Researcher: The target is a response regulator receiver protein from Sediminispirochaeta: MQTFILVEPNELFRLGLTLLFRSVGCEVFPVSSGGAAVALMYSREFYDGILMNSNLRTGVNAADAVSMIRSFSQVPILLFDATFHVRPYDSFCCESMPF

The starting antibody Fv, numbered sequentially along each chain, is: VH: EVQLVESGPALVKPTQTLTLTCSFSGFSMSTTVTTISWIRQPPGKALEWLALILSYRNTDYITYSSSLKTRLTISKDTSKSQVVLTMTNMDPVDTATYYCARSGASGSSGSSDLDLWGRGTLVTVSS VL: QPVLTQPPSASGTPGQRVTISCSGSSSNKNIPIGSWYQQVPGTAPKLLIYGGSSRASGVPDRFSGSKSATSASLAISGLQSEDEADYYCAAWDTSGDLERVFGGGTKLTVL

The two are predicted to dock like this:
């Protein structure tokens, strides 16, 4: 079973994506901000990836969140936007994502 | 060498505002991703998480216990190596030992959970 | 706020294996349970287990952790008198603004 952190500020979209990934057998921990994603990484739980909206509106934007995560982890990060353009941060890592 | 020390008043009257300071040494919140959390424990009772501040360079993330959010404010002062917690409208039920604790990458490889705790400071709320 | 349920007490004799459970609501999958803390009376808590099964620095290998989607377990093998303490599990609650949740604690008595 693959396990992801999902970073999506929009509540309905976050719920929809969470249900979508769970319906295909993934474990998903949804959060509304990049800072929350970084905080979850503190437990060093194994995550197969982080799915992050590239347009975060909090004080921890996507670039800052990625910078924080990369200071201590090589976890695959997949960025997406409102048009659902998927851009791998490290392209070789994201090729195994279910979508 | 790495340590956290809580400081603040031992006695607070009901309705007053509590200000607690977590002073740290042996690490910096600006050079590694670091989280300082506040946790309290009423005498003979369970641990209760209050708040955290996560800091890296010029960016902070702050979150609070949902049940206490309206009473709590957390901030940092990097020039003094301190994190400050303010809790308004204190009540006798808030009598507890207050701890600050760190999680972050100092000293061992990468992030781990709350791996460093202060000794705690007892705050009694009594008229 | 979600509740992490632990048994209020556990006991064992020296040399035995004791297991302490921690469970969240079966309906809330937004609560990754991953950490265990030991608190000897009169002292600050000490991290034992993080990430579900990783031991913190200096923790003996007779302490082990495991987890599933909504629960976690701490096992202590080769029980020693110094293991008499309170044990807390901890999780993150992601259902609203992120917050940390501790279990109610388990008092372990070594007989």
């Amino acid at each position: 079973m693959q396990t992801f952190i999902l970073v999506e500020p929009n509540e309905l979209f976050r719920l929809g994506l969470t249900l979508l990934f769970r319906s295909v057998g993934c474990e998903v921990f949804p959060v509304s901000s990049g800072g929350a994603a970084v905080a979850l990484m503190y437990s060093r739980e194994f995550y197969d990836g982080i799915l992050m909206n590239s347009n975060l509106r909090t004080g921890v934007n996507a670039a800052d969140a990625v910078s924080m995560i990369r200071s201590f982890s090589q976890v695959p990060i997949l960025l997406f936007d409102a048009t659902f353009h998927v851009r791998p941060y490290d392209s070789f890592c994201c090729e195994s994502m279910p979508f | 060498e790495v340590q956290l020390v809580e400081s603040g008043p031992a006695l607070v009257k009901p309705t007053q505002t509590l200000t607690l300071t977590c002073s740290f040494s042996g690490f910096s919140m600006s050079t590694t991703v670091t989280t300082i959390s506040w946790i309290r424990q009423p005498p003979g009772k369970a641990l209760e998480w209050l708040a955290l501040i996560l800091s890296y360079r010029n960016t902070d993330y702050i979150t609070y216990s949902s049940s206490l959010k309206t009473r709590l404010t957390i901030s940092k002062d990097t020039s003094k190596s301190q994190v400050v917690l303010t809790m308004t409208n204190m009540d006798p039920v808030d009598t507890a030992t207050y701890y600050c604790a760190r999680s972050g990458a100092s000293g061992s490889s990468g992030s781990s959970d709350l791996d460093l705790w202060g000794r705690g400071t007892l705050v009694t709320v009594s008229s | 706020q979600p509740v992490l349920t632990q048994p209020p007490s556990a006991s064992g004799t020296p040399g035995q294996r004791v297991t302490i459970s921690c469970s969240g609501s079966s309906s809330n999958k937004n609560i990754p349970i991953g950490s265990w803390y030991q608190q000897v009376p009169g002292t600050a808590p000490k991290l034992l287990i993080y990430g579900g099964s990783s031991r913190a620095s200096g923790v003996p290998d007779r302490f082990s952790g495991s987890k599933s989607a909504t629960s976690a377990s701490l096992a202590i093998s080769g029980l020693q008198s110094e293991d008499e303490a309170d044990y807390y599990c901890a999780a993150w609650d992601t259902s609203g603004d992120l917050e940390r949740v501790f279990g109610g604690g388990t008092k372990l008595t070594v007989l």

Modeller: All structures and outcomes here are computed predictions, and none is an experimental measurement.

Researcher: What happens with heavy Tyr61Glu and light Tyr50Lys? Tyr61, in CDR-H2, rests on target Gly35 and Ala36; framework Tyr50 has no steady contact.

Modeller: Computed binding goes up, and both mutations carry forward. Glu61 hydrogen-bonds to target Ser33 and the Gly35 and Val60 backbone, while Lys50 makes no lasting contact. Light Ile33, Gly51 and Gly52 gain backbone hydrogen bonds to target Arg44, Glu45 and Ser43, respectively. Either set of bonds could help.

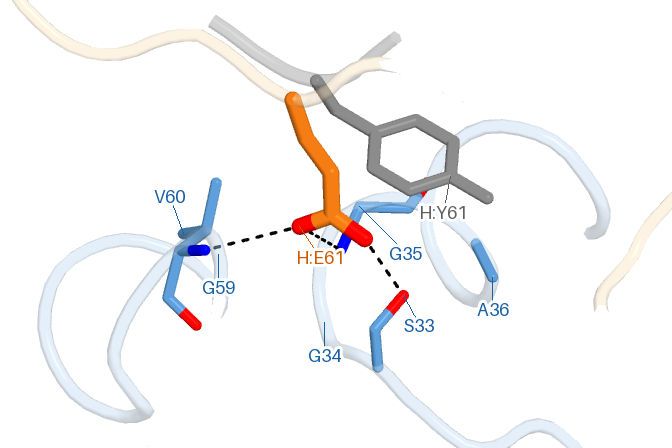
Heavy Tyr61Glu near target Ser33, Gly35 and Val60, with the old side chain gray, the new orange and the target blue. The close-ups each come from a single predicted structure, whose polar contacts are dashed; the description keeps to bonds found in a majority of the models.

Researcher: And light Ser54Pro with Thr94Ser? Ser54 hydrogen-bonds to target Glu45, and Thr94 sits against target Pro30 and Leu40.

Modeller: They are predicted to impair binding. Ser94 bonds to the target's Pro30 backbone but leaves Leu40. Proline lacks the hydroxyl and loses Glu45, and all three light-chain backbone bonds disappear, probably outweighing the gain.

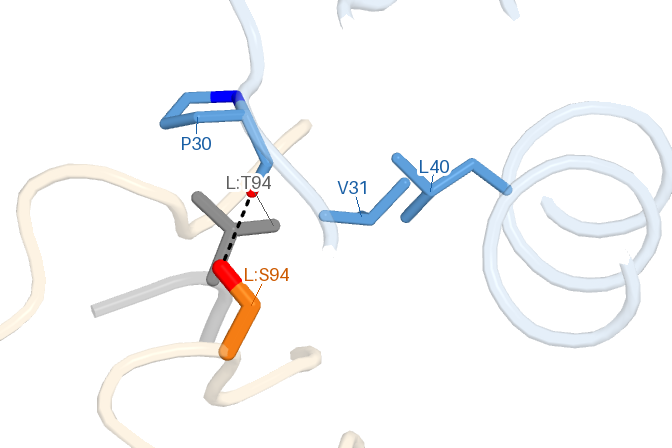
Light Thr94Ser beside target Pro30, Val31 and Leu40.

Researcher: What about light Pro32Phe and Thr94Ile? Pro32, in CDR-L1, lies against target Phe29.

Modeller: Computed binding goes down sharply. Phe32 keeps that contact and Ile94 adds target Phe29 and Val31, but light Ile33 and Gly51 lose their backbone bonds. The added bulk may displace the loops.

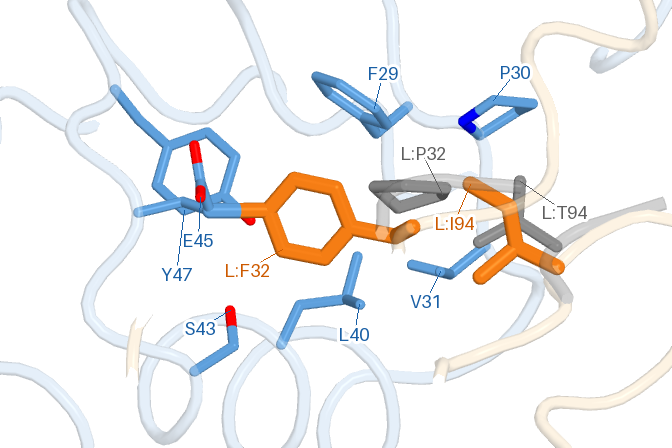
Light Thr94Ile and Pro32Phe around target Phe29, Pro30, Val31 and Leu40.

Researcher: Light Asn30 hydrogen-bonds to target Arg22, and light Gly51 pairs with the target's Glu45 backbone. How do Asn30Gln and Gly51Glu fare?

Modeller: The pair is computed to be unfavorable. Gln30 only grazes target Arg22, and Glu51 leans on target Ser43 without the backbone bond. Both sites may lack room for longer side chains.

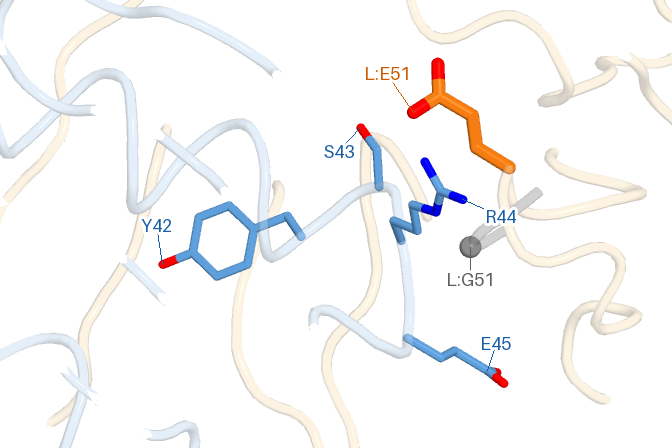
Light Gly51Glu beside target Tyr42 through Glu45.

Researcher: In CDR-H2, what do heavy Leu54Arg and Asp60Leu do? Leu54 contacts target Val38 and Met68; Asp60 brushes target Val60.

Modeller: They are predicted to diminish binding greatly, with no reliable pose. A charge on that hydrophobic helical patch is a plausible cause.

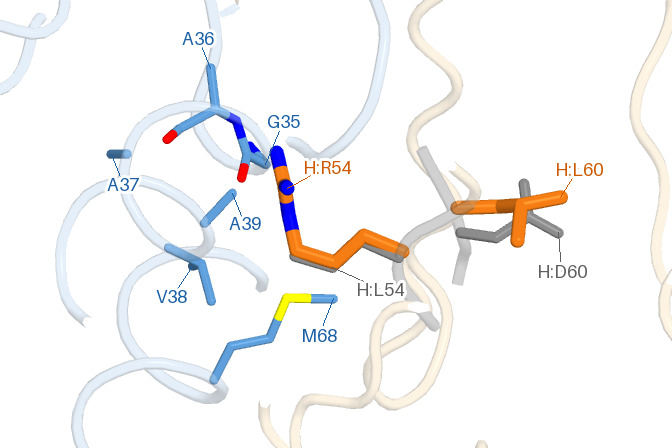
Heavy Leu54Arg and Asp60Leu, overlaid on the earlier pose, near target Val38, Ala39 and Met68.

Researcher: Consider heavy Asp113Glu with light Ser53Asp. Asp113, in CDR-H3, skims target Tyr42, and Ser53 has no stable partner.

Modeller: Computed binding drops steeply. Glu113 reaches target Tyr42 and Ser43, Asp53 finds nothing, and the three backbone bonds vanish. Extra negative charge in CDR-L2 might repel target Glu45.

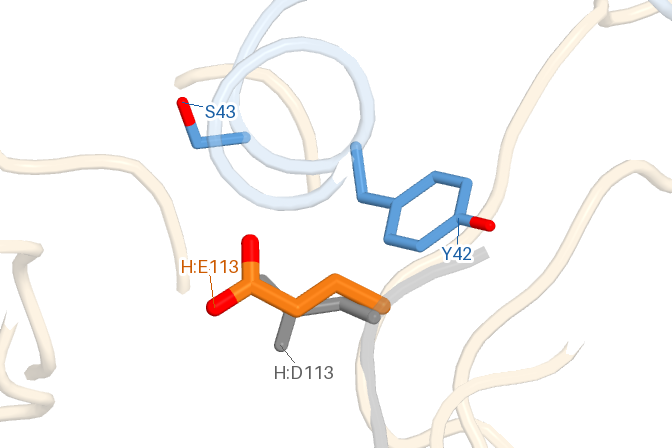
Heavy Asp113Glu beside target Tyr42 and Ser43.

Researcher: Suppose heavy Glu61Tyr joins light Asn30Asp, changing the residues bonded to target Ser33 and Arg22.

Modeller: That is predicted to impair binding. Tyr61 returns to target Gly35 and Ala36, and Asp30 scarcely meets target Arg22 despite their opposite charges. Light Lys67 gains a salt bridge to target Glu27, which apparently cannot offset the lost hydrogen bonds, including the backbone trio.

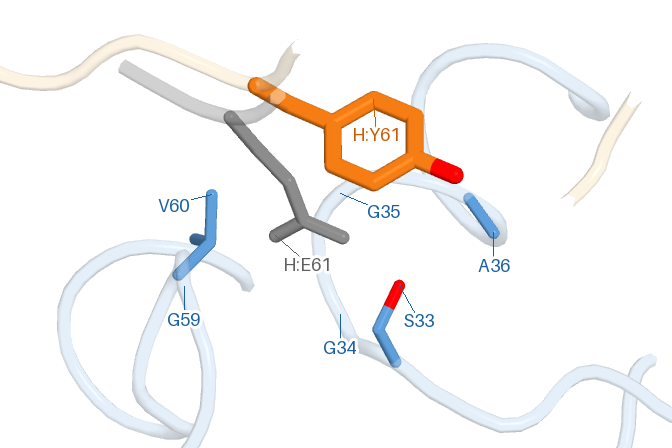
Heavy Glu61Tyr near target Ser33, Gly35, Ala36 and Val60.

Researcher: And heavy Glu61Tyr with heavy Asp113Ser, altering the slight contact with target Tyr42?

Modeller: Computed binding goes down. Tyr61 covers target Gly35, Ala36 and Ala39, while Ser113 loses touch. The backbone trio breaks here too, which may matter, though the local contacts don't show why it breaks.

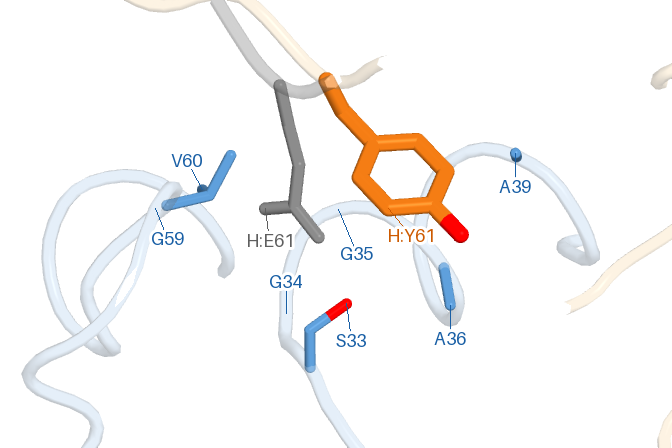
Heavy Glu61Tyr near target Gly35, Ala36 and Ala39.

Researcher: How about heavy Leu54Glu and Thr59Asp? Both old residues touch target Met68, and Thr59 also meets target Val60 and Asp64.

Modeller: The variant is computed to be highly unfavorable and has no dependable pose. Glu54 would put charge on a nonpolar surface, and Asp59 could repel target Asp64.

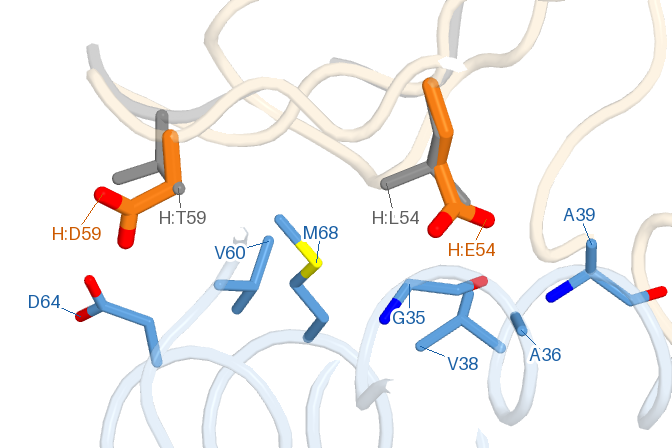
Heavy Leu54Glu and Thr59Asp, overlaid on the earlier pose, near target Val38, Asp64 and Met68.

Researcher: Heavy Val33 nestles against target Met68 and Phe72, and light Trp92 against target Ala39 and Leu40. What comes of Val33His with Trp92Pro?

Modeller: They are predicted to impair binding severely, and the placement becomes uncertain. Histidine is more polar than valine and proline removes a broad ring, so both hydrophobic contacts probably suffer.

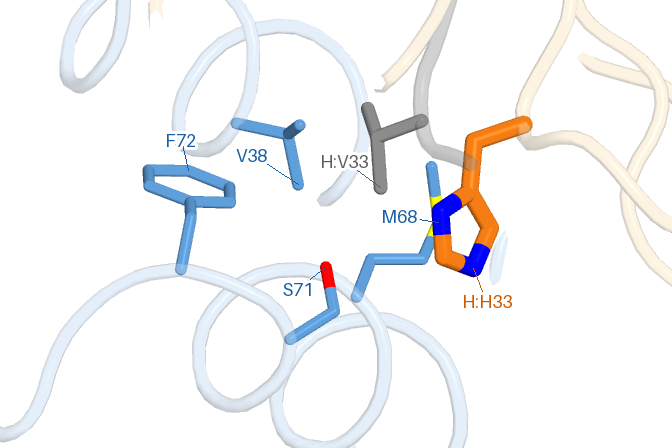
Heavy Val33His near target Val38, Met68, Ser71 and Phe72.

Researcher: What of heavy Leu54Pro, at target Val38 and Met68, with light Gly51Phe, at the target's Glu45 backbone?

Modeller: Computed binding falls a long way, again without a trustworthy pose. Proline could distort CDR-H2 and give up leucine's nonpolar reach, while phenylalanine may crowd the backbone pairing.

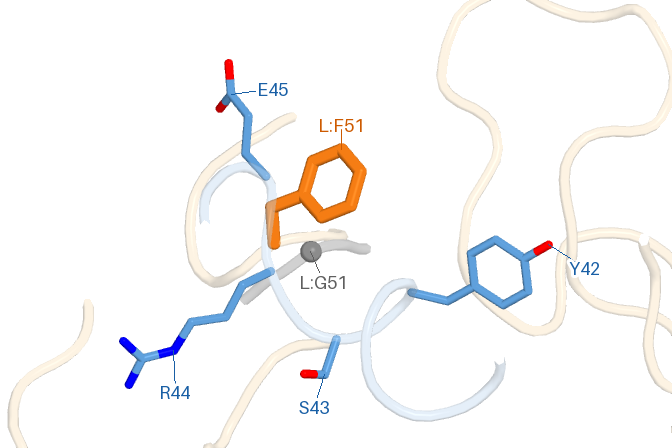
Light Gly51Phe beside target Tyr42 through Glu45.

Researcher: And light Gly51Leu with Thr94Tyr, changing that same backbone partner and the residue on target Pro30 and Leu40?

Modeller: These are predicted to diminish binding. Leu51 touches target Tyr42 instead of bonding to Glu45, and Tyr94 swaps target Leu40 for Phe29. Light Asn30 and Ile33 also lose their bonds, suggesting that bulk shifts the light chain.

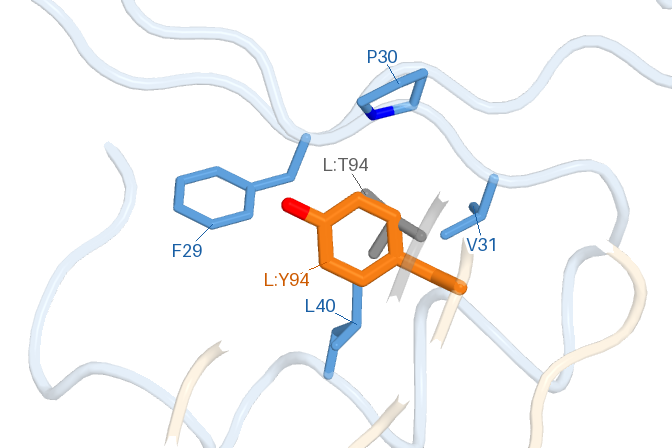
Light Thr94Tyr near target Phe29, Pro30, Val31 and Leu40.

Researcher: What if heavy Glu61Tyr accompanies heavy Gly104Arg? Glu61 bonds around target Ser33, and Gly104, in CDR-H3, grazes target Tyr42.

Modeller: The combination is predicted to boost binding and becomes the best design so far. Tyr61 rests on target Gly35 and Ala36, and Arg104 still only grazes Tyr42. However, heavy Thr35 and Asp113 now press on target Tyr42, light Leu98 gains target Leu40, and the backbone trio survives. Arginine may act indirectly, though no variant isolates it.

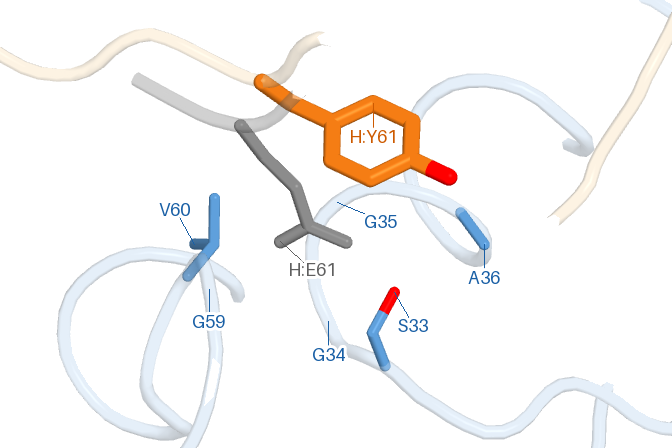
Heavy Glu61Tyr beside target Ser33, Gly35, Ala36 and Val60.

Researcher: From there, what about heavy Thr35Ser and Arg104Gly? Thr35 hydrogen-bonds to and lies against target Tyr42, which Arg104 brushes.

Modeller: Computed binding goes down markedly. Ser35 loses Tyr42 despite keeping a hydroxyl, Gly104 remains marginal, and light Ile33 and Gly51 lose their backbone bonds. Threonine's methyl, the arginine or both may hold this arrangement together.

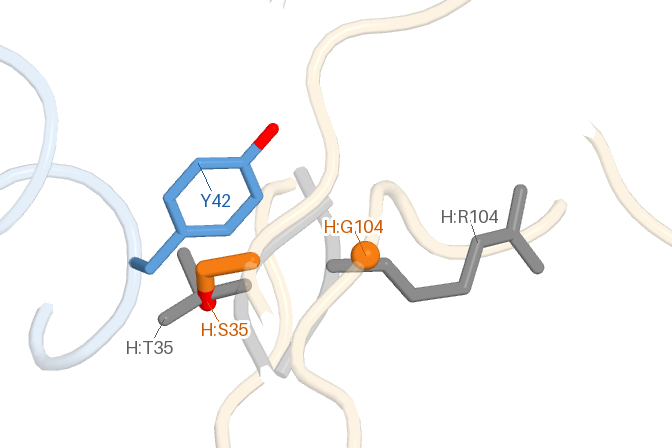
Heavy Thr35Ser and Arg104Gly beside target Tyr42.

Researcher: How do light Gly51Gln and Gly52Ser fare? These glycines pair with the backbone of target Glu45 and Ser43.

Modeller: They are computed to be unfavorable. Gln51 lies along target Ser43 to Glu45 and Ser52 hardly reaches Ser43, with neither backbone bond kept. Glycine likely permits a closer approach.

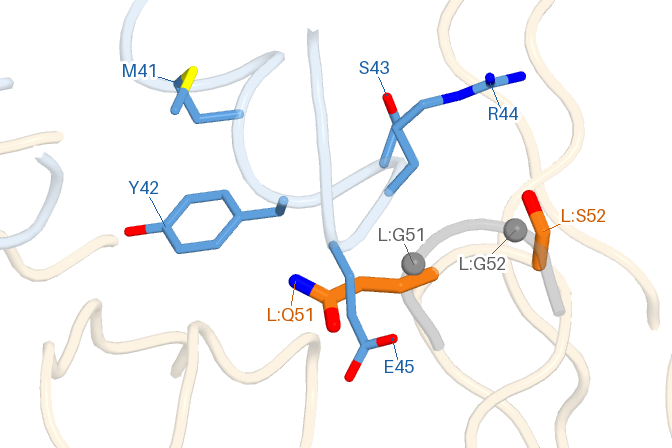
Light Gly51Gln and Gly52Ser along target Met41 through Glu45.

Researcher: And heavy Ala105Arg with light Lys50Tyr? Ala105 contacts target Phe72, and Lys50 skims target Glu45.

Modeller: The pair is predicted to impair binding. Arg105 keeps target Phe72, adds Tyr42 and bonds to the Met41 backbone, while Tyr50 has no steady contact. Heavy Thr35 and light Ile33 lose their hydrogen bonds. Crowding near target Tyr42 or losing a positive charge near Glu45 could be responsible.

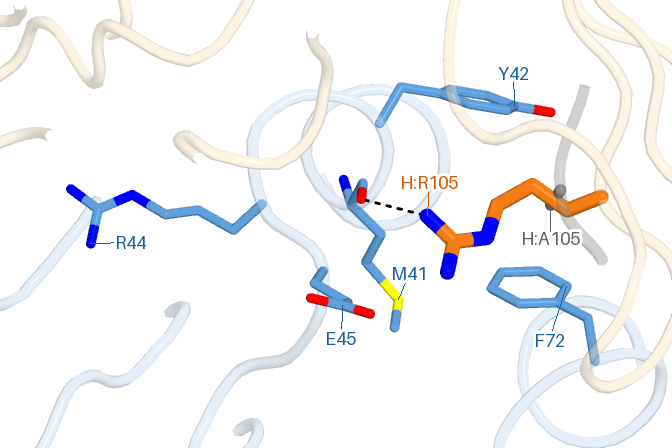
Heavy Ala105Arg near target Met41, Tyr42 and Phe72.

Researcher: Which design comes out best overall?

Modeller: The one with light Tyr50Lys and heavy Gly104Arg, heavy position 61 having returned to tyrosine: VH: EVQLVESGPALVKPTQTLTLTCSFSGFSMSTTVTTISWIRQPPGKALEWLALILSYRNTDYITYSSSLKTRLTISKDTSKSQVVLTMTNMDPVDTATYYCARSRASGSSGSSDLDLWGRGTLVTVSS VL: QPVLTQPPSASGTPGQRVTISCSGSSSNKNIPIGSWYQQVPGTAPKLLIKGGSSRASGVPDRFSGSKSATSASLAISGLQSEDEADYYCAAWDTSGDLERVFGGGTKLTVL

Its predicted binding is far better than the start's, with a confidently modelled interface, although neither new side chain makes much direct contact.

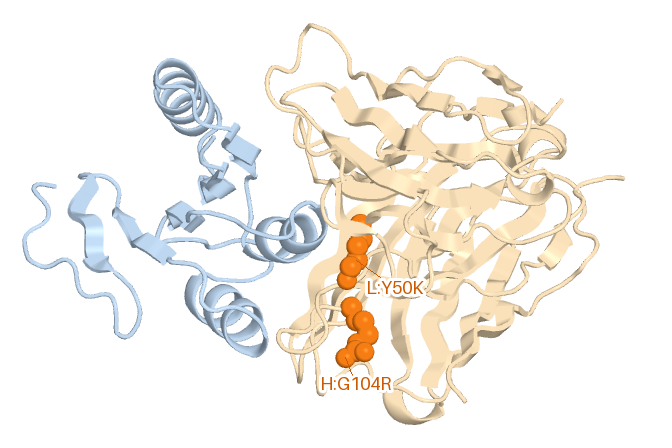
The final complex, with the target pale blue, the binder pale orange and side chains differing from the start as orange spheres.

Researcher: What does this target want from a binder?

Modeller: The predictions favor nonpolar side chains on its helices: heavy Val33 and Leu54 over target Val38, Met68 and Phe72, and light Trp92 and Leu98 around target Ala39 and Leu40. Target Tyr42 suits heavy Thr35, which offers both a hydroxyl and a methyl. Compact polar residues, light Asn30 and Thr94, suit target Arg22 and Pro30.

They also favor backbone bonds from light Ile33, Gly51 and Gly52 to target Ser43 through Glu45, with lysine at light 50 and arginine at heavy 104 in possible supporting roles. Heavy 61 accommodates tyrosine or glutamate, depending on context.

Since mutations came in pairs, individual blame is uncertain, but the predictions argue against charge or proline at heavy 54, any side chain at light 51, bulk at light 94, and new contacts that cost those backbone bonds.